# Antibody Fv substitutions against a DUF771 protein

The target was a DUF771 domain-containing protein from Paenibacillaceae: MEERTEFKIIIDPKYIRQLIEDETRRLLQDKGPGMWWDLKRLEAETCRKRDWLLENVLLNPAFKEQMQFITNNCEGGRWMFRGLEMQRFLDEHFHDLNRPR

Starting Fv, numbered sequentially along each chain: VH: QVQLQQSGPELVKPGASVKISCKASGYTFTNNESNWVKQRPGQGLEWIGRINLGDGKTNYSEKFKGKATLTADKSSSTAYMHLSSLTSVDSAVYFCARRLKPSEDDDGKVYWGQGTSVTVSS VL: DILLTQSPAILSVSPGERVSLSCRASQSVQMLLHWYQQRTNGSPRPLIKYAGYLDSGIPSRFSGSGSGTDFTLNINSVESEDIADYFCQQRYGPTYTFGAGTKLELK

In silico complex, binder last:
Amino acid sequence: MEERTEFKIIIDPKYIRQLIEDETRRLLQDKGPGMWWDLKRLEAETCRKRDWLLENVLLNPAFKEQMQFITNNCEGGRWMFRGLEMQRFLDEHFHDLNRPR
Amino acid sequence: QVQLQQSGPELVKPGASVKISCKASGYTFTNNESNWVKQRPGQGLEWIGRINLGDGKTNYSEKFKGKATLTADKSSSTAYMHLSSLTSVDSAVYFCARRLKPSEDDDGKVYWGQGTSVTVSS
Amino acid sequence: DILLTQSPAILSVSPGERVSLSCRASQSVQMLLHWYQQRTNGSPRPLIKYAGYLDSGIPSRFSGSGSGTDFTLNINSVESEDIADYFCQQRYGPTYTFGAGTKLELK
């Protein structure tokens, strides 16, 4: 007869999903620099004009999946962004996007 | 003000080749591409290909592979298109279009040359 | 290459009318669709970029809309100087393409 002395934590998958959803909701309600940005705000925060942002960030194929999460993909003819996630993206890619040419 | 000047009209025999030039003035040579477009009389615009003036990289329409070859001279801000083995279907006006990609301070812009007429006749 | 289908091929209108020109892509080009105007014996003139943004110097009677595969160019009140051919262009992939064009003429 094999005796086990291990301690195991059994986690309900629905509980983990709920925790992730709750944390996501909390982050979306964060009052940092603003929850939702429009394009004018993005231009102001990056010191870049619209076409540069469109070509290098928003419609850049390399970032397609990230932009699907961060943006509304201009549905309804107006860009909207998750401000915190966009800020995190810009910080992560600062050197690549601002490389001199 | 950015201006594009294309080389003059060409009248050539079937089987010949031509080289069309497109010189730009009034801008700095950075982050732009030269596009080439064909238009037969009374017809629409056909995109031939593009060349990046910074690194020389090219992309061609499938229809024009083997027909057109794009090159550039960075020092003179001039793009070239070589058309080979000309036949009557190659008779057209050929435009160059210079796309200035967006910079930190300026939105992008597209400038067009005046067009170069190529006539292939026996 | 991505196919762009423009309709109608020819559109006859009276001055002051509102017109809509269609461009349909064979696959999604997101918002990377641009419009050009070409008057008789002229070079193409940039009109609208990224589906909906007016190029510099373009009158506000022009507007564009659409995303993905279906795009529209609108002229709110046609003027005589608007008589031209209109072309859509996609710049989504490494190879660009033009639609066949719509000829706009006054009745």

All structures and binding effects here were computed, and none was tested experimentally.

## The light-chain loops and CDR-H3

Step 1 combined heavy-chain S103P and D106G with light-chain Y50E. S103 and D106 only grazed target W52 and K49, respectively, while Y50 lay against target D51 and L54 and hydrogen-bonded to E55. The trio was expected to weaken the complex greatly. No reliable pose emerged. Glutamate beside two acidic residues was a plausible culprit, though not an isolated one.

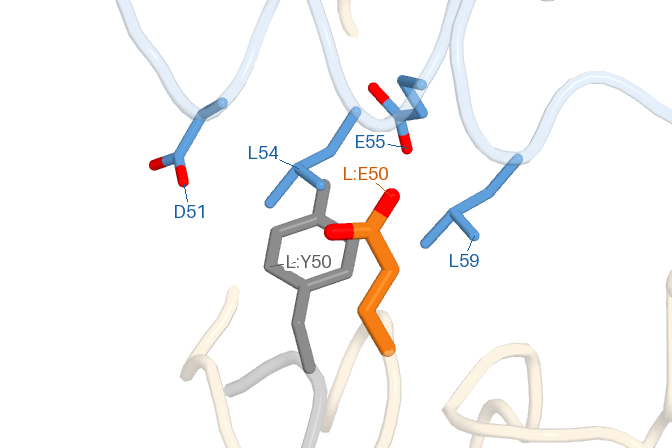
Light-chain Y50E near target D51, L54 and E55, with the old side chain gray, the new one orange and target residues blue. Throughout, dashed lines are the polar contacts of just the one model drawn; the text follows the consensus of the predictions, so the two can differ.

Step 2 made light-chain L32F in CDR-L1, where leucine touched target L59. Modeling suggested much looser binding than for the current lead, still the starting design. The binder could not be placed with confidence, so contacts offered no explanation.

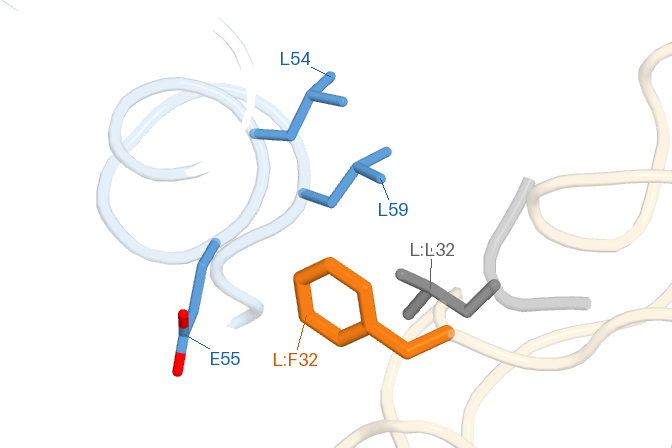
Light-chain L32F near target L54, E55 and L59.

Step 3 tried light-chain Y53H, replacing a CDR-L2 tyrosine that rested on target R50 and L54. The prediction was a large impairment. The pose was uncertain, but a smaller, more polar ring may have covered those side chains poorly.

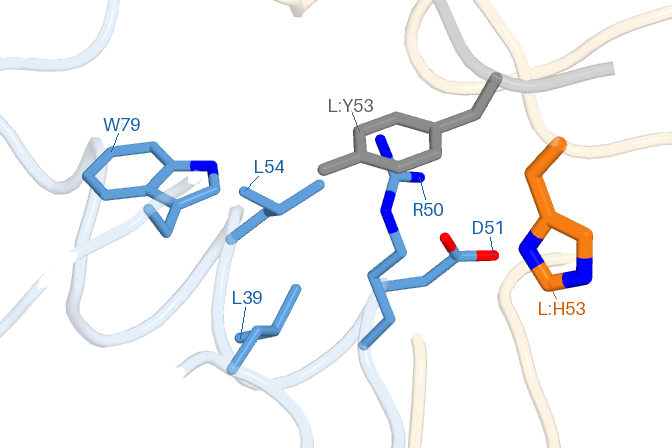
Light-chain Y53H near target R50, D51 and L54.

Step 4 tested light-chain Y50L at the tyrosine contacting target D51, L54 and E55. Binding-wise, the variant was predicted to be badly impaired. It had no dependable pose. Leucine kept hydrophobicity but lacked the ring and hydroxyl, so one or both probably mattered.

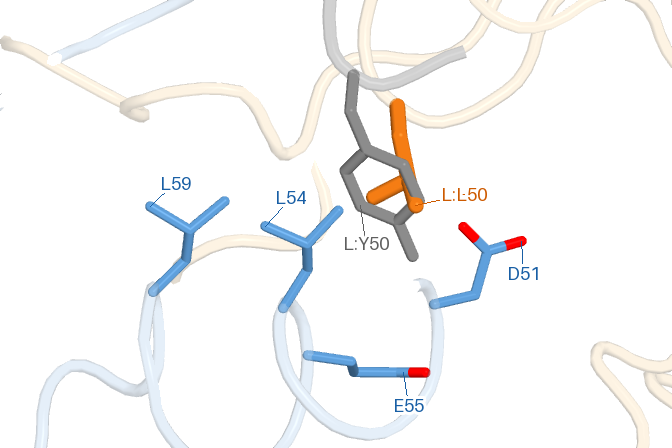
Light-chain Y50L near target D51, L54 and E55.

## CDR-H3 and the surrounding contacts

Step 5 joined heavy-chain P102L and D106E with light-chain Y53L. P102 nestled against target D51, W52 and E55, D106 brushed K49, and Y53 covered R50 and L54. A far weaker complex was expected. The model settled on no clear arrangement, and losing either proline's rigidity or tyrosine's ring could have been responsible.

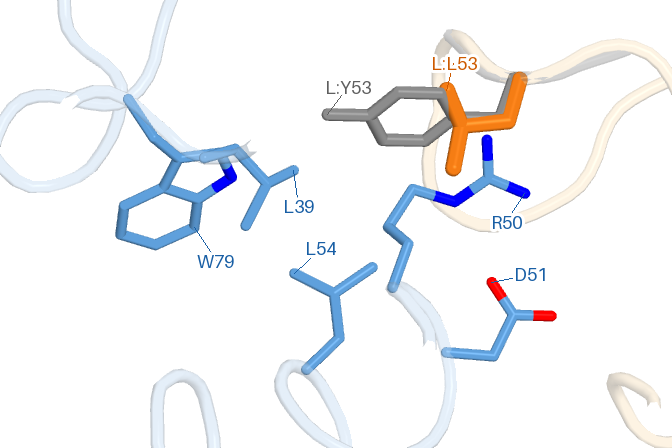
Light-chain Y53L, overlaid on the earlier pose, near target R50 and L54.

Step 6 brought together heavy-chain P102K and D107N and light-chain L32Y. P102 touched target D51, W52 and E55, and L32 touched L59. D107 contacted target K49 and D51, hydrogen-bonding to the latter's backbone despite their like charges. The model suggested sharply loosened binding and gave no trustworthy pose. Adding positive charge near the target's acids was evidently not enough to offset the other changes.

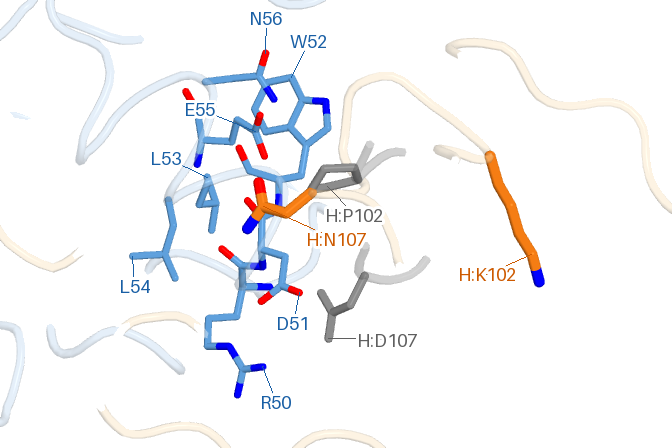
Heavy-chain D107N and P102K, overlaid on the earlier pose, near target D51, W52 and E55.

Step 7 made heavy-chain R99W and D105A plus light-chain Y50H. R99 formed a salt bridge with target E55, D105 skimmed K49, and Y50 met D51, L54 and E55. A severe impairment was predicted. The placement was unresolved, perhaps because both polar partners of E55 were replaced at once.

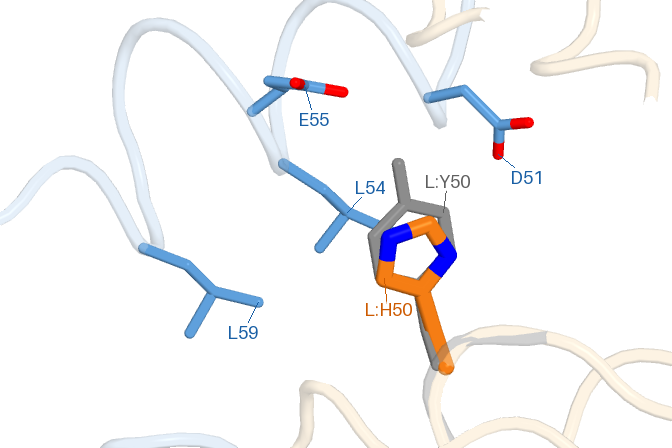
Light-chain Y50H, overlaid on the earlier pose, near target D51, L54 and E55.

Step 8 combined heavy-chain K57E and G108L with light-chain G52S. Only G108 had a steady contact, a hydrogen bond from its backbone to target D51. Predicted binding was impaired, and no convincing pose was found. Leucine might have crowded the loop or disfavored a backbone shape available to glycine, although it was not tested alone.

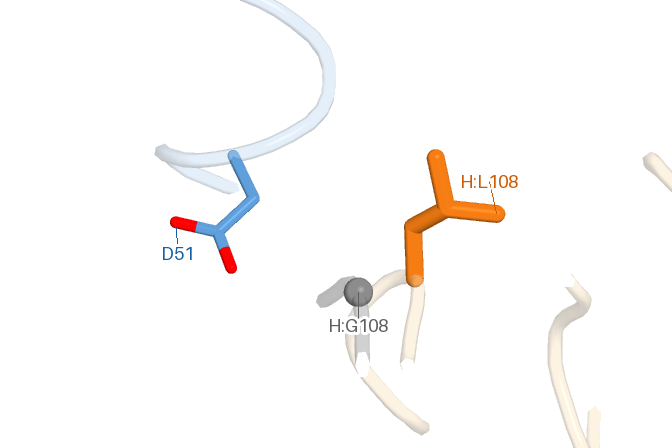
Heavy-chain G108L near target D51.

## CDR-L1 and CDR-L2

Step 9 was light-chain M31W, at a methionine lying against target C74 and W79. It was expected to weaken the complex substantially. With no firm pose to inspect, my guess was that a rigid indole could not fit where flexible methionine had.

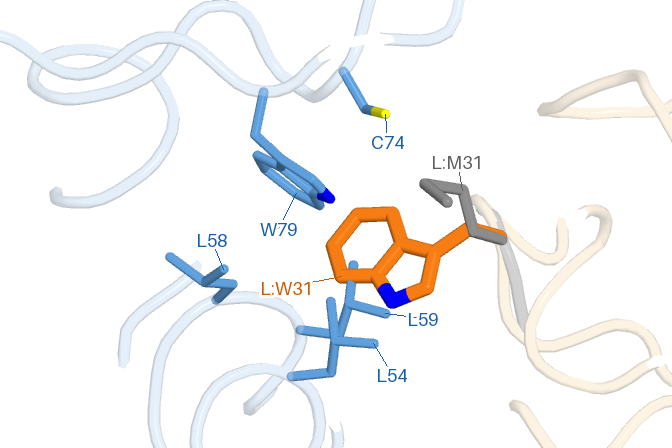
Light-chain M31W, overlaid on the earlier pose, near target L59, C74 and W79.

Step 10 put light-chain Y53V at the contact with target R50 and L54. The calculation pointed to far looser binding, with an unreliable pose. Like histidine and leucine, valine probably lacked the reach and broad face of tyrosine.

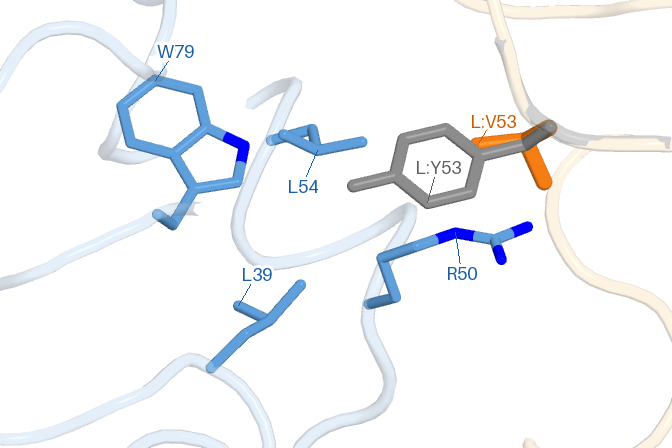
Light-chain Y53V, overlaid on the earlier pose, near target R50 and L54.

## The heavy-chain loops and their neighbors

Step 11 combined heavy-chain N32D and L100V with light-chain G52S, all at positions without steady target contacts. The result was a probable wash, and the starting design remained the current lead. The new residues also stayed clear of the target, which likely explained the tolerance. This made G52S a less likely cause of the loss in step 8.

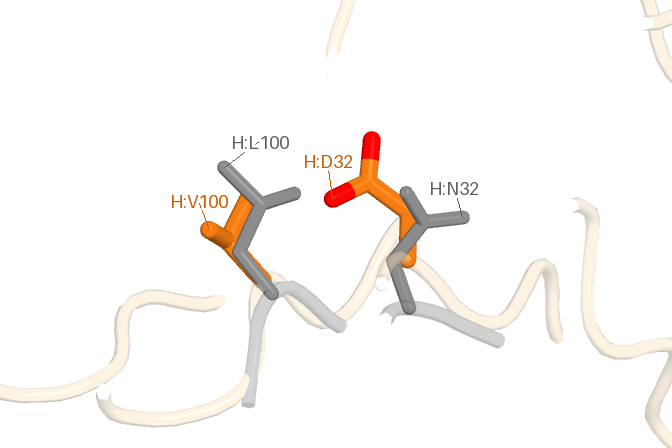
Heavy-chain N32D and L100V, with no target residue close enough to draw.

Step 12 isolated heavy-chain D107N, at the aspartate touching target K49 and D51 and bonding to the D51 backbone. Computed binding was heavily impaired, and the pose was indeterminate. The carboxylate's hydrogen bonding and attraction to nearby basic residues apparently outweighed any repulsion from D51.

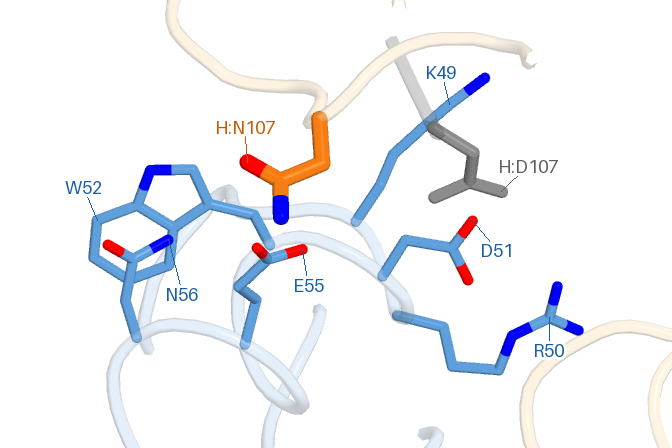
Heavy-chain D107N, overlaid on the earlier pose, near target K49, R50 and D51.

Step 13 introduced heavy-chain E104P in CDR-H3, where glutamate leaned on target R48. It was expected to strengthen the complex and became the current lead. Proline kept the R48 contact, added one with target W52, and formed a backbone-to-backbone hydrogen bond with K49. Its ring probably held the loop in a suitable shape while offering W52 a compact nonpolar surface.

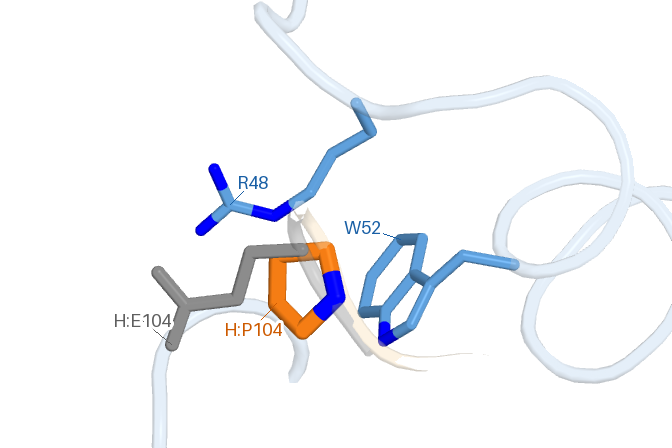
Heavy-chain E104P near target R48 and W52.

## CDR-L1 and the middle of CDR-H3

Step 14 added heavy-chain D55N and light-chain V29I and L32F to the E104P design. Of the old residues, only L32 consistently touched the target, at L59. Modeling suggested tighter binding, and all three were carried forward. F32 still met L59, while N55 and I29 made no steady contacts, so the contacts did not explain the gain. Since L32F alone had fared badly in step 2, its effect seemed to depend on E104P or its two companions.

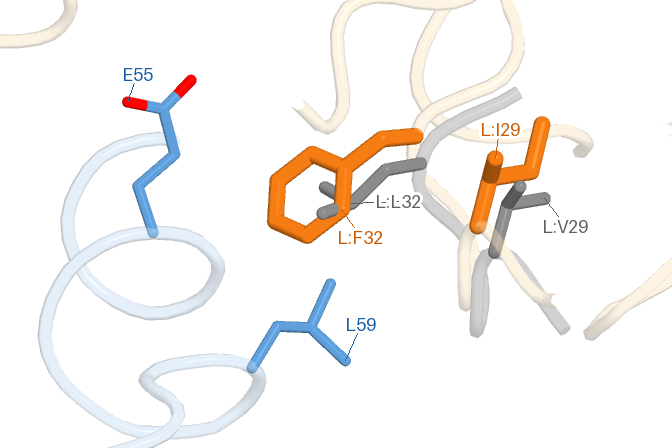
Light-chain L32F and V29I near target E55 and L59.

Step 15 tried heavy-chain P104L, replacing the proline that touched target R48 and W52 and shared a backbone hydrogen bond with K49. The forecast was a major impairment relative to the current lead. No credible pose remained, suggesting that proline's shape and backbone constraint mattered more than hydrophobicity.

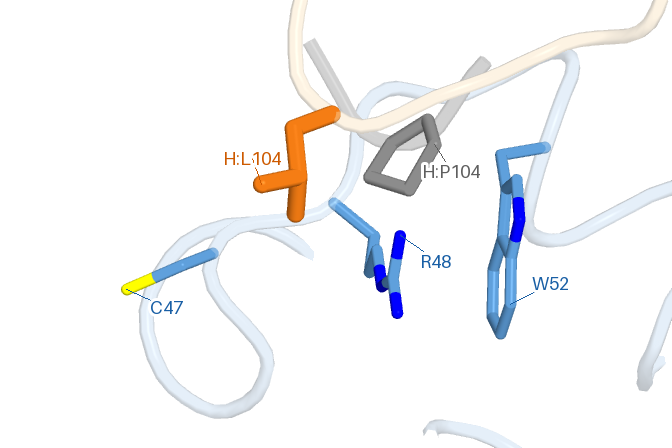
Heavy-chain P104L near target C47, R48 and W52.

Step 16 made heavy-chain P102R and P104Q with light-chain F32N. P102 had contacted target D51, W52 and E55, P104 had met R48, K49 and W52, and F32 had touched L59. Binding was predicted to be much poorer.

The pose shifted, leaving R102 without a steady partner. Q104 made backbone hydrogen bonds with target R48 and W52, and N32 bonded to the L59 backbone. Heavy-chain N31 reached target R101, while light-chain Q30 and Y50 picked up target K64 and L59. However, heavy-chain D107 lost its bonds to the target R50 and D51 backbone, and G108 lost its bond to D51. Removing both prolines may have loosened the loop that positioned these anchors.

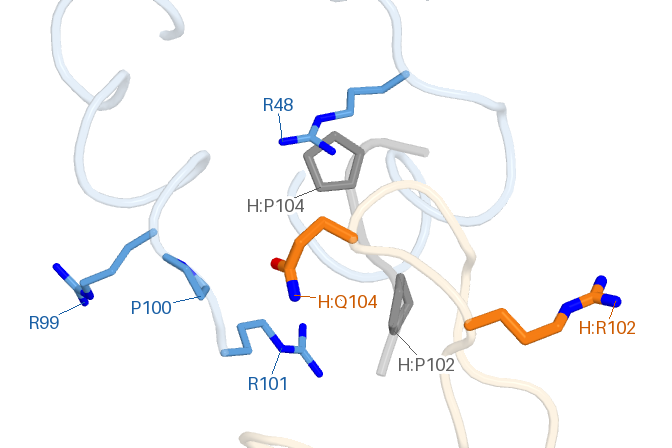
Heavy-chain P104Q and P102R, with the old binder overlaid on the new pose, near target R48, R99, P100 and R101.

Step 17 combined heavy-chain S103A with light-chain F32L and Y53V. S103 grazed target K49 and W52, F32 touched L59, and Y53 spanned R50 and L54. The complex was expected to weaken greatly. A103 still brushed W52 and L32 kept L59, but V53 reached only R50, and heavy-chain D107 lost its bond to the R50 backbone. Y53V was the main suspect, given its showing alone in step 10.

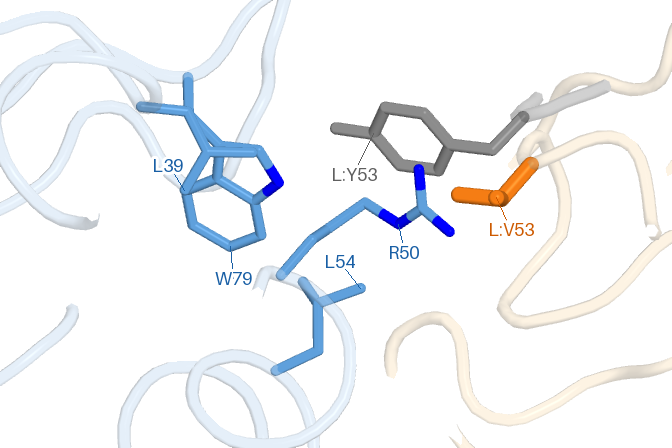
Light-chain Y53V near target R50 and L54.

## The whole interface

The best design came from step 14 and carried heavy-chain D55N and E104P with light-chain V29I and L32F. Its predicted binding was far better than the starting design's, with moderate confidence in the interface.

Its sequence: VH: QVQLQQSGPELVKPGASVKISCKASGYTFTNNESNWVKQRPGQGLEWIGRINLGNGKTNYSEKFKGKATLTADKSSSTAYMHLSSLTSVDSAVYFCARRLKPSPDDDGKVYWGQGTSVTVSS VL: DILLTQSPAILSVSPGERVSLSCRASQSIQMFLHWYQQRTNGSPRPLIKYAGYLDSGIPSRFSGSGSGTDFTLNINSVESEDIADYFCQQRYGPTYTFGAGTKLELK

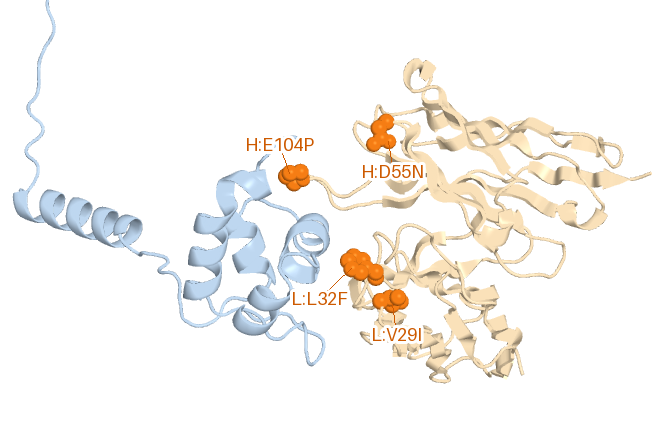
The final complex, with the target pale blue, the binder pale orange and side chains that differ from the start as orange spheres.

The predictions favored a binder gripping the target from R48 to L59. On the heavy chain, that meant compact prolines at 102 and 104 against target W52, and arginine at 99 pairing with E55. Aspartate at 107 bonded to the R50 and D51 backbone and formed a salt bridge with R50, while glycine at 108 bonded to D51. Of these, only positions 104 and 107 were tested singly.

On the light chain, the models favored tyrosines at 50 and 53 covering target L54, with Y50 hydrogen-bonding to E55. Framework K49, never varied, paired with target D51. Flexible M31 suited the patch of target L59, C74 and W79, and position 32 offered L59 a hydrophobic partner, with phenylalanine favored only in the later background.

The predictions argued against replacing either light-chain tyrosine, putting tryptophan at light-chain 31, neutralizing heavy-chain D107, or trading the CDR-H3 prolines for longer side chains.